# Fitting a nanobody to a LytTR regulator

How can a binder grip a surface where acidic and basic side chains lie among greasy and aromatic ones? Covering a nonpolar patch can also bury a neighbouring charge, which then needs a partner. This is the problem posed by the strands and loops of this site on an Erysipelothrix LytTR family transcriptional regulator.

Target sequence: MMRIELHSDLDENEIKEKLKSAEIVSEGDYLLIPKNNRFKVYDTEGLIFINLEDIAYVEAFDKIVTVYTEHKHYVSLIKLYEYEDEADYFIRISKSVVVNKHHIQEIRPSLNMKFKLVVNDTLLEVNRTYYYEFKAHIGI

Starting nanobody: DVQLQASGGGSVQAGGSLRLSCVASQNDLKIKAAGWYRQVPGSQRERVALIKNDETLYAGSVEGRFTISRDNAKNSIYLQMNNLKPEDSAVYYCRALFDGGYWGQGTQVTVSS

Predicted complex (target, then binder):
Amino acid sequence: MMRIELHSDLDENEIKEKLKSAEIVSEGDYLLIPKNNRFKVYDTEGLIFINLEDIAYVEAFDKIVTVYTEHKHYVSLIKLYEYEDEADYFIRISKSVVVNKHHIQEIRPSLNMKFKLVVNDTLLEVNRTYYYEFKAHIGI
Amino acid sequence: DVQLQASGGGSVQAGGSLRLSCVASQNDLKIKAAGWYRQVPGSQRERVALIKNDETLYAGSVEGRFTISRDNAKNSIYLQMNNLKPEDSAVYYCRALFDGGYWGQGTQVTVSS
């Protein structure tokens, strides 16, 4: 019988019903990870696997690339520009910020061909350089 | 752990003003962004105002009447509410973003017609 550890995002009762031939344990020979929970980042405790789609925005500041989810932030393993290739929903909005369009809560036009975005209950800005590209991505 | 204490609520006649304050317990952490939210029982919590650096954003229903501000030296967030209307009556909550997001306990605002 396979001895399987579950990633914390998996529902143990749901998996036990689906994997009747396996034993769910705290220390086992195999680790079951959700397929969509494979993007690698760092926090203070080491390597963390997260769902790419849960990333709300990414910010580069002082040579550090920080990944923000709804509740937490992490240190990125890749450079800011590489996020544009990771999924179609990542949009560059400035020299220092890439946003996940699925996490935009509100979009407001601003003076001088800019947008204000509400993401994770904070404000991001689409700079003039990225204005038309952003409009095309969003379809506005 | 950061604690946010909100105050300044109360009862006021329509057309009046109130100033809400929210003080963070830990002075060595800088507030990256902040906001005020409100909730009427039975309804979802509504975002009233956001501030990040010098940029602000307001709900349409309060724009021109409410002003969010902050004082980093005092680790405080404020909401000046002018020309209050009965529909502004709610429990008001502050939120501050440091490394994570923290909520204050609510302060009741009641506006009589």
């Amino acid at each position: 019988m396979m001895r399987i550890e579950l990633h914390s995002d998996l529902d143990e009762n749901e998996i036990k019903e689906k994997l009747k031939s396996a034993e769910i344990v705290s220390e086992g020979d195999y680790l079951l990870i959700p397929k969509n929970n494979r993007f690698k980042v760092y926090d203070t405790e080491g390597l963390i696997f997260i769902n790419l789609e849960d990333i709300a925005y990414v910010e580069a500041f002082d040579k550090i690339v920080t990944v923000y989810t709804e509740h937490k932030h992490y240190v990125s393993l890749i450079k800011l520009y590489e996020y544009e290739d990771e999924a179609d929903y990542f949009i560059r909005i400035s020299k220092s910020v890439v946003v996940n369009k699925h996490h935009i809560q509100e979009i407001r036009p601003s003076l001088n061909m800019k947008f204000k975005l509400v993401v994770n209950d904070t404000l991001l800005e689409v700079n003039r350089t990225y204005y038309y590209e952003f409009k095309a991505h969003i379809g506005i | 752990d950061v604690q946010l204490q909100a105050s300044g609520g109360g009862s006021v006649q329509a057309g009046g003003s109130l100033r809400l304050s929210c003080v963070a317990s830990q002075n060595d952490l800088k507030i990256k962004a902040a906001g005020w939210y409100r909730q009427v029982p039975g309804s979802q919590r509504e975002r009233v105002a956001l501030i990040k650096n010098d940029e602000t954003l307001y709900a349409g229903s309060v724009e021109g009447r409410f002003t969010i501000s902050r004082d980093n030296a005092k680790n405080s967030i404020y909401l000046q509410m002018n020309n209050l209307k009965p529909e502004d009556s709610a429990v008001y909550y502050c939120r501050a973003l440091f490394d994570g997001g923290y909520w204050g306990q609510g302060t009741q605002v009641t506006v009589s017609s």

All structures and binding outcomes here are computed, not measured. Each step edits the parent sequence, the best nanobody so far, and numbering is sequential along each chain.

## Step 1

Problem: Are tryptophan in place of Tyr58 and serine in place of Asp99 tolerated without loss of affinity?

Solution: No, predicted affinity falls sharply. In the parent sequence, Tyr58 in CDR2 hydrogen-bonds to target Arg108, and Asp99 in CDR3 to target His73. Both bonds use the binder's backbone, so they do not explain why the variant cannot be placed reliably.

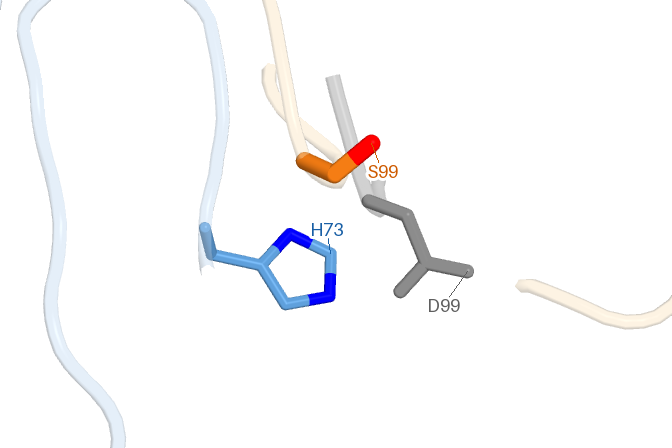
Serine in place of Asp99 by target His73, overlaid on the parent pose, with the old side chain gray, the new orange and the target blue. Each close-up shows one of several predicted models, with close polar atoms joined by dashes; the description keeps to bonds found in a majority of the models.

## Step 2

Problem: What's the likely effect of proline in place of Leu50 and tyrosine in place of Asp99?

Solution: Likely a large loss in binding, with no dependable pose. Leu50 in CDR2 rests against target Val118 and Asp121. Proline may shrink that contact and distort the strand, though tyrosine could also contribute.

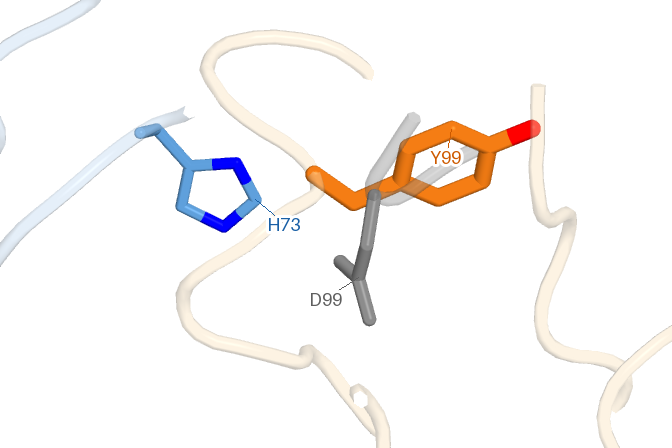
Tyrosine in place of Asp99, with target His73.

## Step 3

Problem: Could arginine in place of Glu55 and glutamate in place of Leu57 weaken the interaction?

Solution: Yes, it likely weakens greatly, and the docking becomes uncertain. Arginine could relieve repulsion between Glu55 and target Glu125. However, Leu57, also in CDR2, covers target Arg108, Val118 and Leu123, a largely greasy patch where a charge is probably costly.

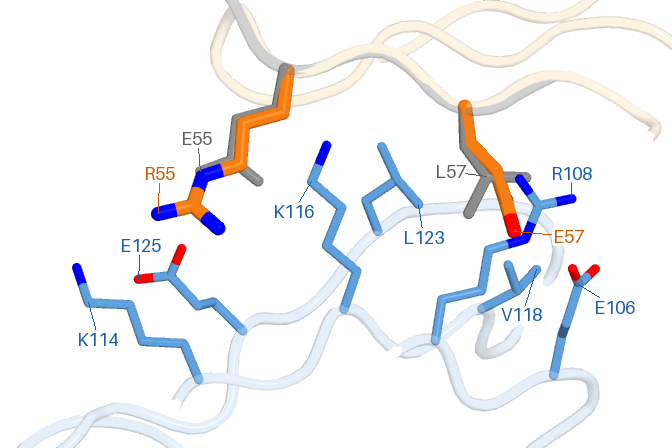
Arginine at 55 and glutamate at 57 on the parent pose, near target Val118, Leu123 and Glu125.

## Step 4

Problem: Are lysine in place of Thr56 and arginine in place of Tyr58 neutral for binding?

Solution: No, they are predicted to be highly detrimental, and no convincing complex forms. The original residues make backbone hydrogen bonds to target Lys116 and Arg108, respectively. Adding positive charges beside these basic partners plausibly causes repulsion.

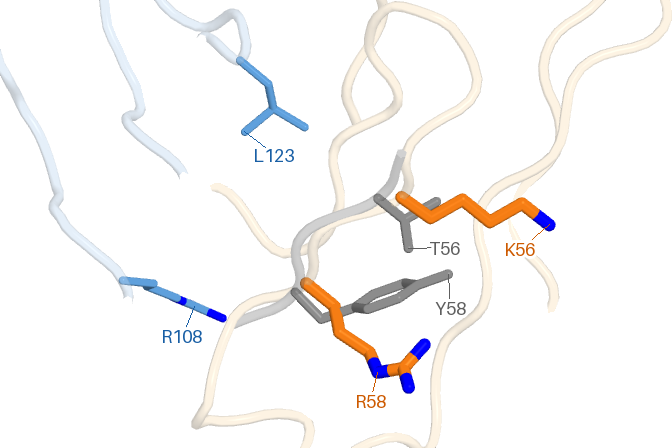
Lysine at 56 and arginine at 58 on the parent pose, with target Arg108 and Leu123.

## Step 5

Problem: Which way does affinity move with threonine in place of Ala33 and serine in place of Asp99?

Solution: Nowhere; predicted affinity stays about level. In CDR1, threonine turns a glancing contact with target Thr122 into packing and a hydrogen bond, while Ser99 gives up the bond to target His73. These changes may cancel, so the parent sequence stays. Serine's tolerance here points toward tryptophan as the trouble in step 1.

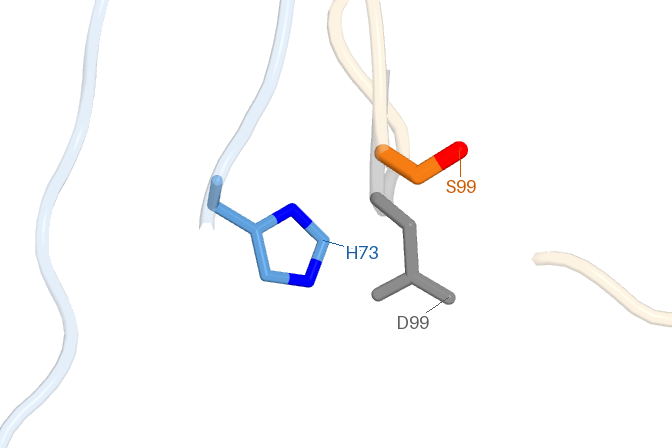
Serine in place of Asp99, with target His73.

## Step 6

Problem: Tell me if methionine in place of Lys32 and tyrosine in place of Leu57 compromise binding.

Solution: Yes, predicted binding suffers badly, leaving no credible pose. Lys32 in CDR1 only grazes target Tyr68, whereas Leu57 is well packed. Suspicion falls on the tyrosine, whose rigid ring may not fit there.

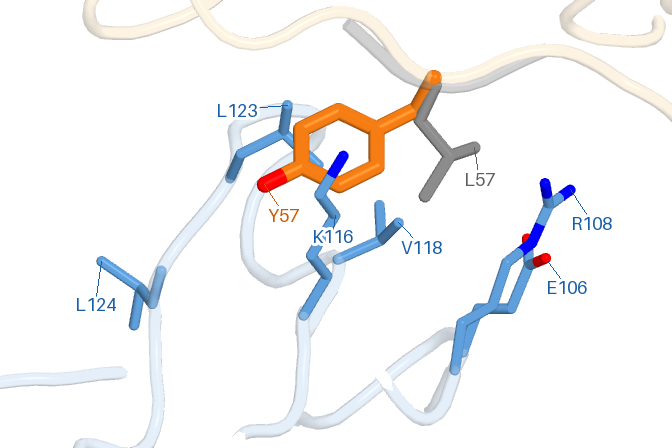
Tyrosine at 57 on the parent pose, near target Arg108, Val118 and Leu123.

## Step 7

Problem: Are arginine in place of Tyr58 and proline in place of Arg95 tolerated?

Solution: No, much of the predicted affinity is lost, and the pose is unresolved. Proline removes the salt bridge from Arg95 in CDR3 to target Asp121 and may disrupt the backbone. Arginine at 58 again risks repelling target Arg108.

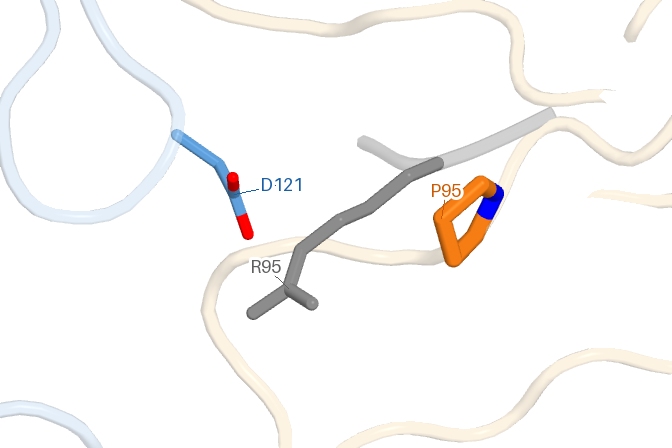
Proline at 95 on the parent pose, with target Asp121.

## Step 8

Problem: What's the likely effect of serine in place of Ala33 and arginine in place of Lys52?

Solution: Likely a gain in binding. Ser33 adds a hydrogen bond to target Thr122. In CDR2, Arg52 still lies against target Leu123 but trades lysine's bond to that residue's backbone for a salt bridge with target Glu59, perhaps through longer reach. Framework Tyr37 loses contact with target Asp121. Both edits enter the parent sequence.

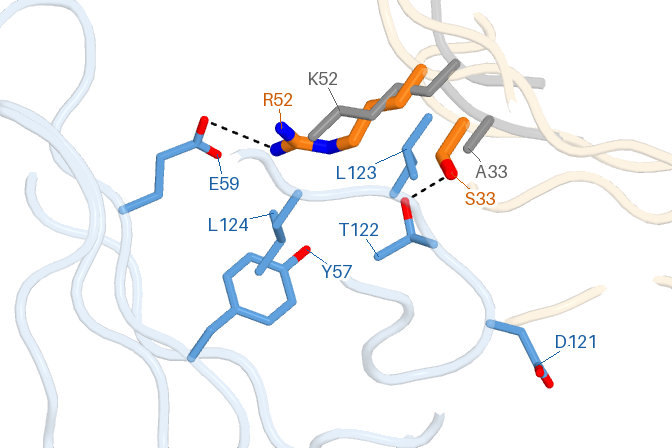
Serine at 33 and arginine at 52, with target Glu59, Thr122 and Leu123.

## Step 9

Problem: Could arginine in place of Glu55 and lysine in place of Leu57 weaken the interaction?

Solution: Yes, it likely weakens severely, with no settled pose. Glu55 now pairs with target Lys116, and Leu57 lies against target Arg108, Lys116 and Leu123. The edits remove that pairing and probably crowd positive charges together.

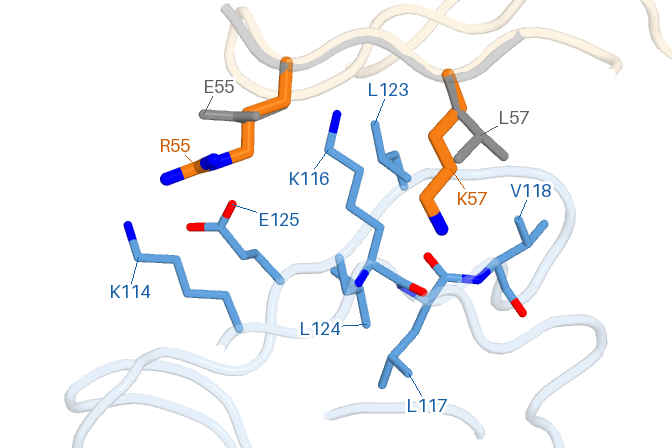
Arginine at 55 and lysine at 57 on the parent pose, near target Lys116, Leu123 and Glu125.

## Step 10

Problem: Are alanine in place of Leu50 and glutamine in place of Leu57 neutral for binding?

Solution: No, the predicted harm is large, and placement is unreliable. The two leucines cover target Val118 and Leu123 between them. Shortening one and making the other polar probably strips away the interface's nonpolar centre.

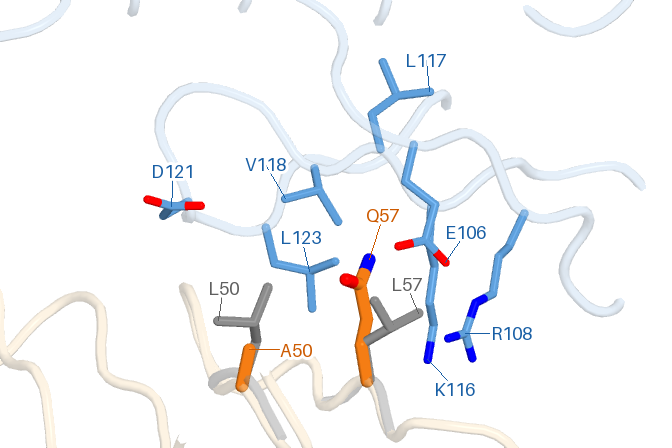
Alanine at 50 and glutamine at 57 on the parent pose, near target Val118, Asp121 and Leu123.

## Step 11

Problem: Which way does affinity move with proline in place of Thr56 and glutamate in place of Tyr58?

Solution: Steeply downward in the prediction, with no trustworthy complex. Proline lacks an amide hydrogen and restricts the chain, which may upset the backbone bonds to target Lys116 and Arg108. Glutamate's share is unclear.

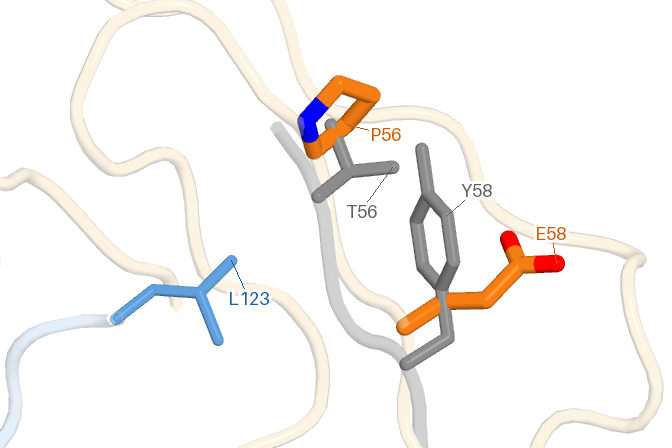
Proline at 56 and glutamate at 58 on the parent pose, with target Leu123.

## Step 12

Problem: Tell me if leucine in place of Glu55 and asparagine in place of Tyr58 compromise binding.

Solution: They don't; predicted binding strengthens. Leu55 gives up the salt bridge to target Lys116 but lies against target Leu123 and Glu125, plausibly gaining from burial and reduced repulsion. Asn58 keeps the backbone bond to target Arg108. Binder Leu50 and Arg52 also gain contacts with target Leu123. Both edits are kept.

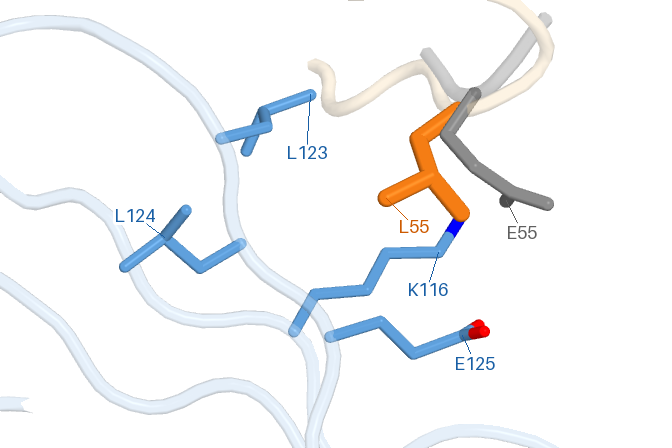
Leucine in place of Glu55, with target Lys116, Leu123 and Glu125.

## Step 13

Problem: Are lysine in place of Arg52 and arginine in place of Gly100 tolerated?

Solution: No, predicted affinity drops a long way. Lys52 still touches target Leu123 but loses arginine's bond to its backbone and the salt bridge to target Glu59. Binder Lys32 and Arg95 lose salt bridges too. Position 100 in CDR3 makes no lasting contact either way, although replacing glycine could reshape the loop.

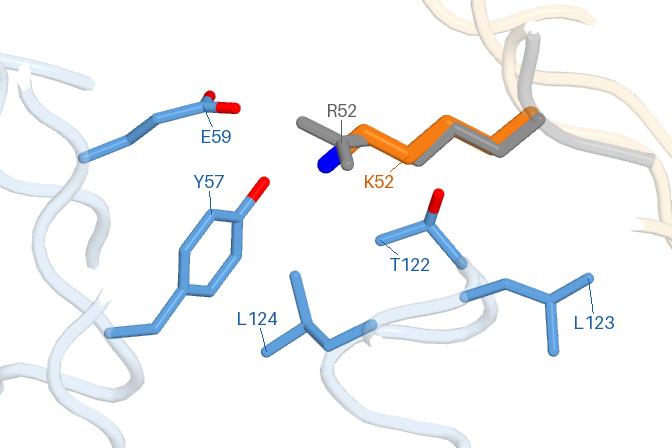
Lysine in place of Arg52, with target Glu59, Thr122 and Leu123.

## Step 14

Problem: What's the likely effect of tyrosine in place of Leu97 and aspartate in place of Gly101?

Solution: Likely a gain in binding. Leu97 only brushes target Asn120 and Thr122, whereas Tyr97 lies against target Tyr68 and His73 and hydrogen-bonds to the latter. Asp101 adds a bond to target His71, so CDR3 appears better anchored. Tyr37 regains target Asp121, and Arg95 swaps its salt bridge for a bond to that residue's backbone. Both edits carry forward.

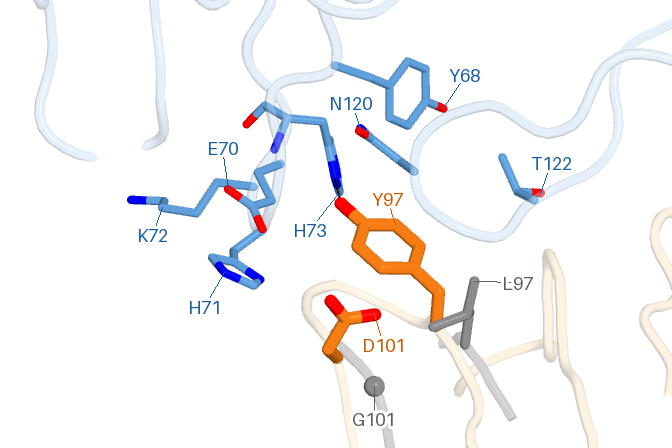
Tyrosine at 97 and aspartate at 101, with target Tyr68, His71 and His73.

## Step 15

Problem: Could isoleucine in place of Lys32 and tyrosine in place of Asn58 weaken the interaction?

Solution: Unlikely; predicted binding stays similar, and the parent sequence stands. Like lysine, Ile32 only skims target Tyr68, and Tyr58 keeps the backbone bond to target Arg108. This suggests that Leu55 supplied most of step 12's gain.

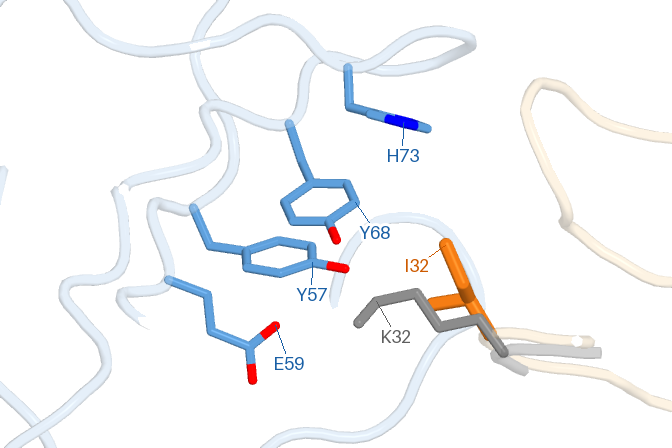
Isoleucine in place of Lys32, with target Glu59, Tyr68 and His73.

## What this target wants

The best design comes from step 14, with a confidently modelled interface and far better predicted binding than the start.

Final nanobody: DVQLQASGGGSVQAGGSLRLSCVASQNDLKIKSAGWYRQVPGSQRERVALIRNDLTLNAGSVEGRFTISRDNAKNSIYLQMNNLKPEDSAVYYCRAYFDGDYWGQGTQVTVSS

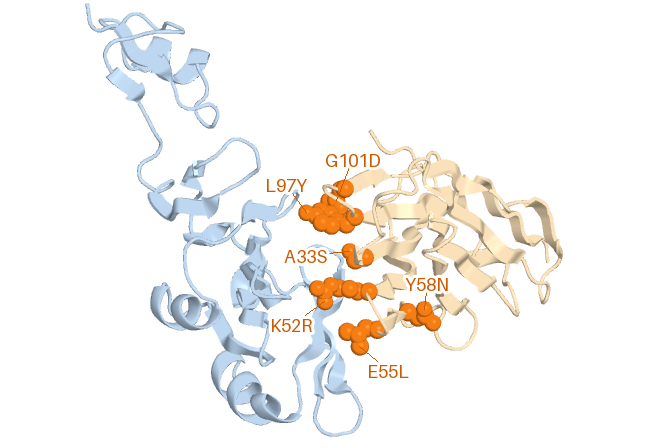
The final complex, with the target pale blue, the binder pale orange and changed side chains as orange spheres.

Because edits come in pairs, individual preferences are inferences. The predictions favor leucines at binder positions 50, 55 and 57 over the patch around target Val118 and Leu123. Around this centre, they favor Ser33 bonding to target Thr122, Arg52 reaching target Glu59, and Tyr37, Arg47 and Arg95 holding target Asp121. Thr56 and either asparagine or tyrosine at 58 preserve the backbone bonds. In CDR3, an aromatic hydrogen-bonder at 97 and aspartate at 101 suit target Tyr68, His71 and His73.

The predictions discourage prolines at 50, 56 and 95, charged, polar or aromatic replacements for Leu57, tryptophan at 58, and added positive charge facing target Arg108 and Lys116.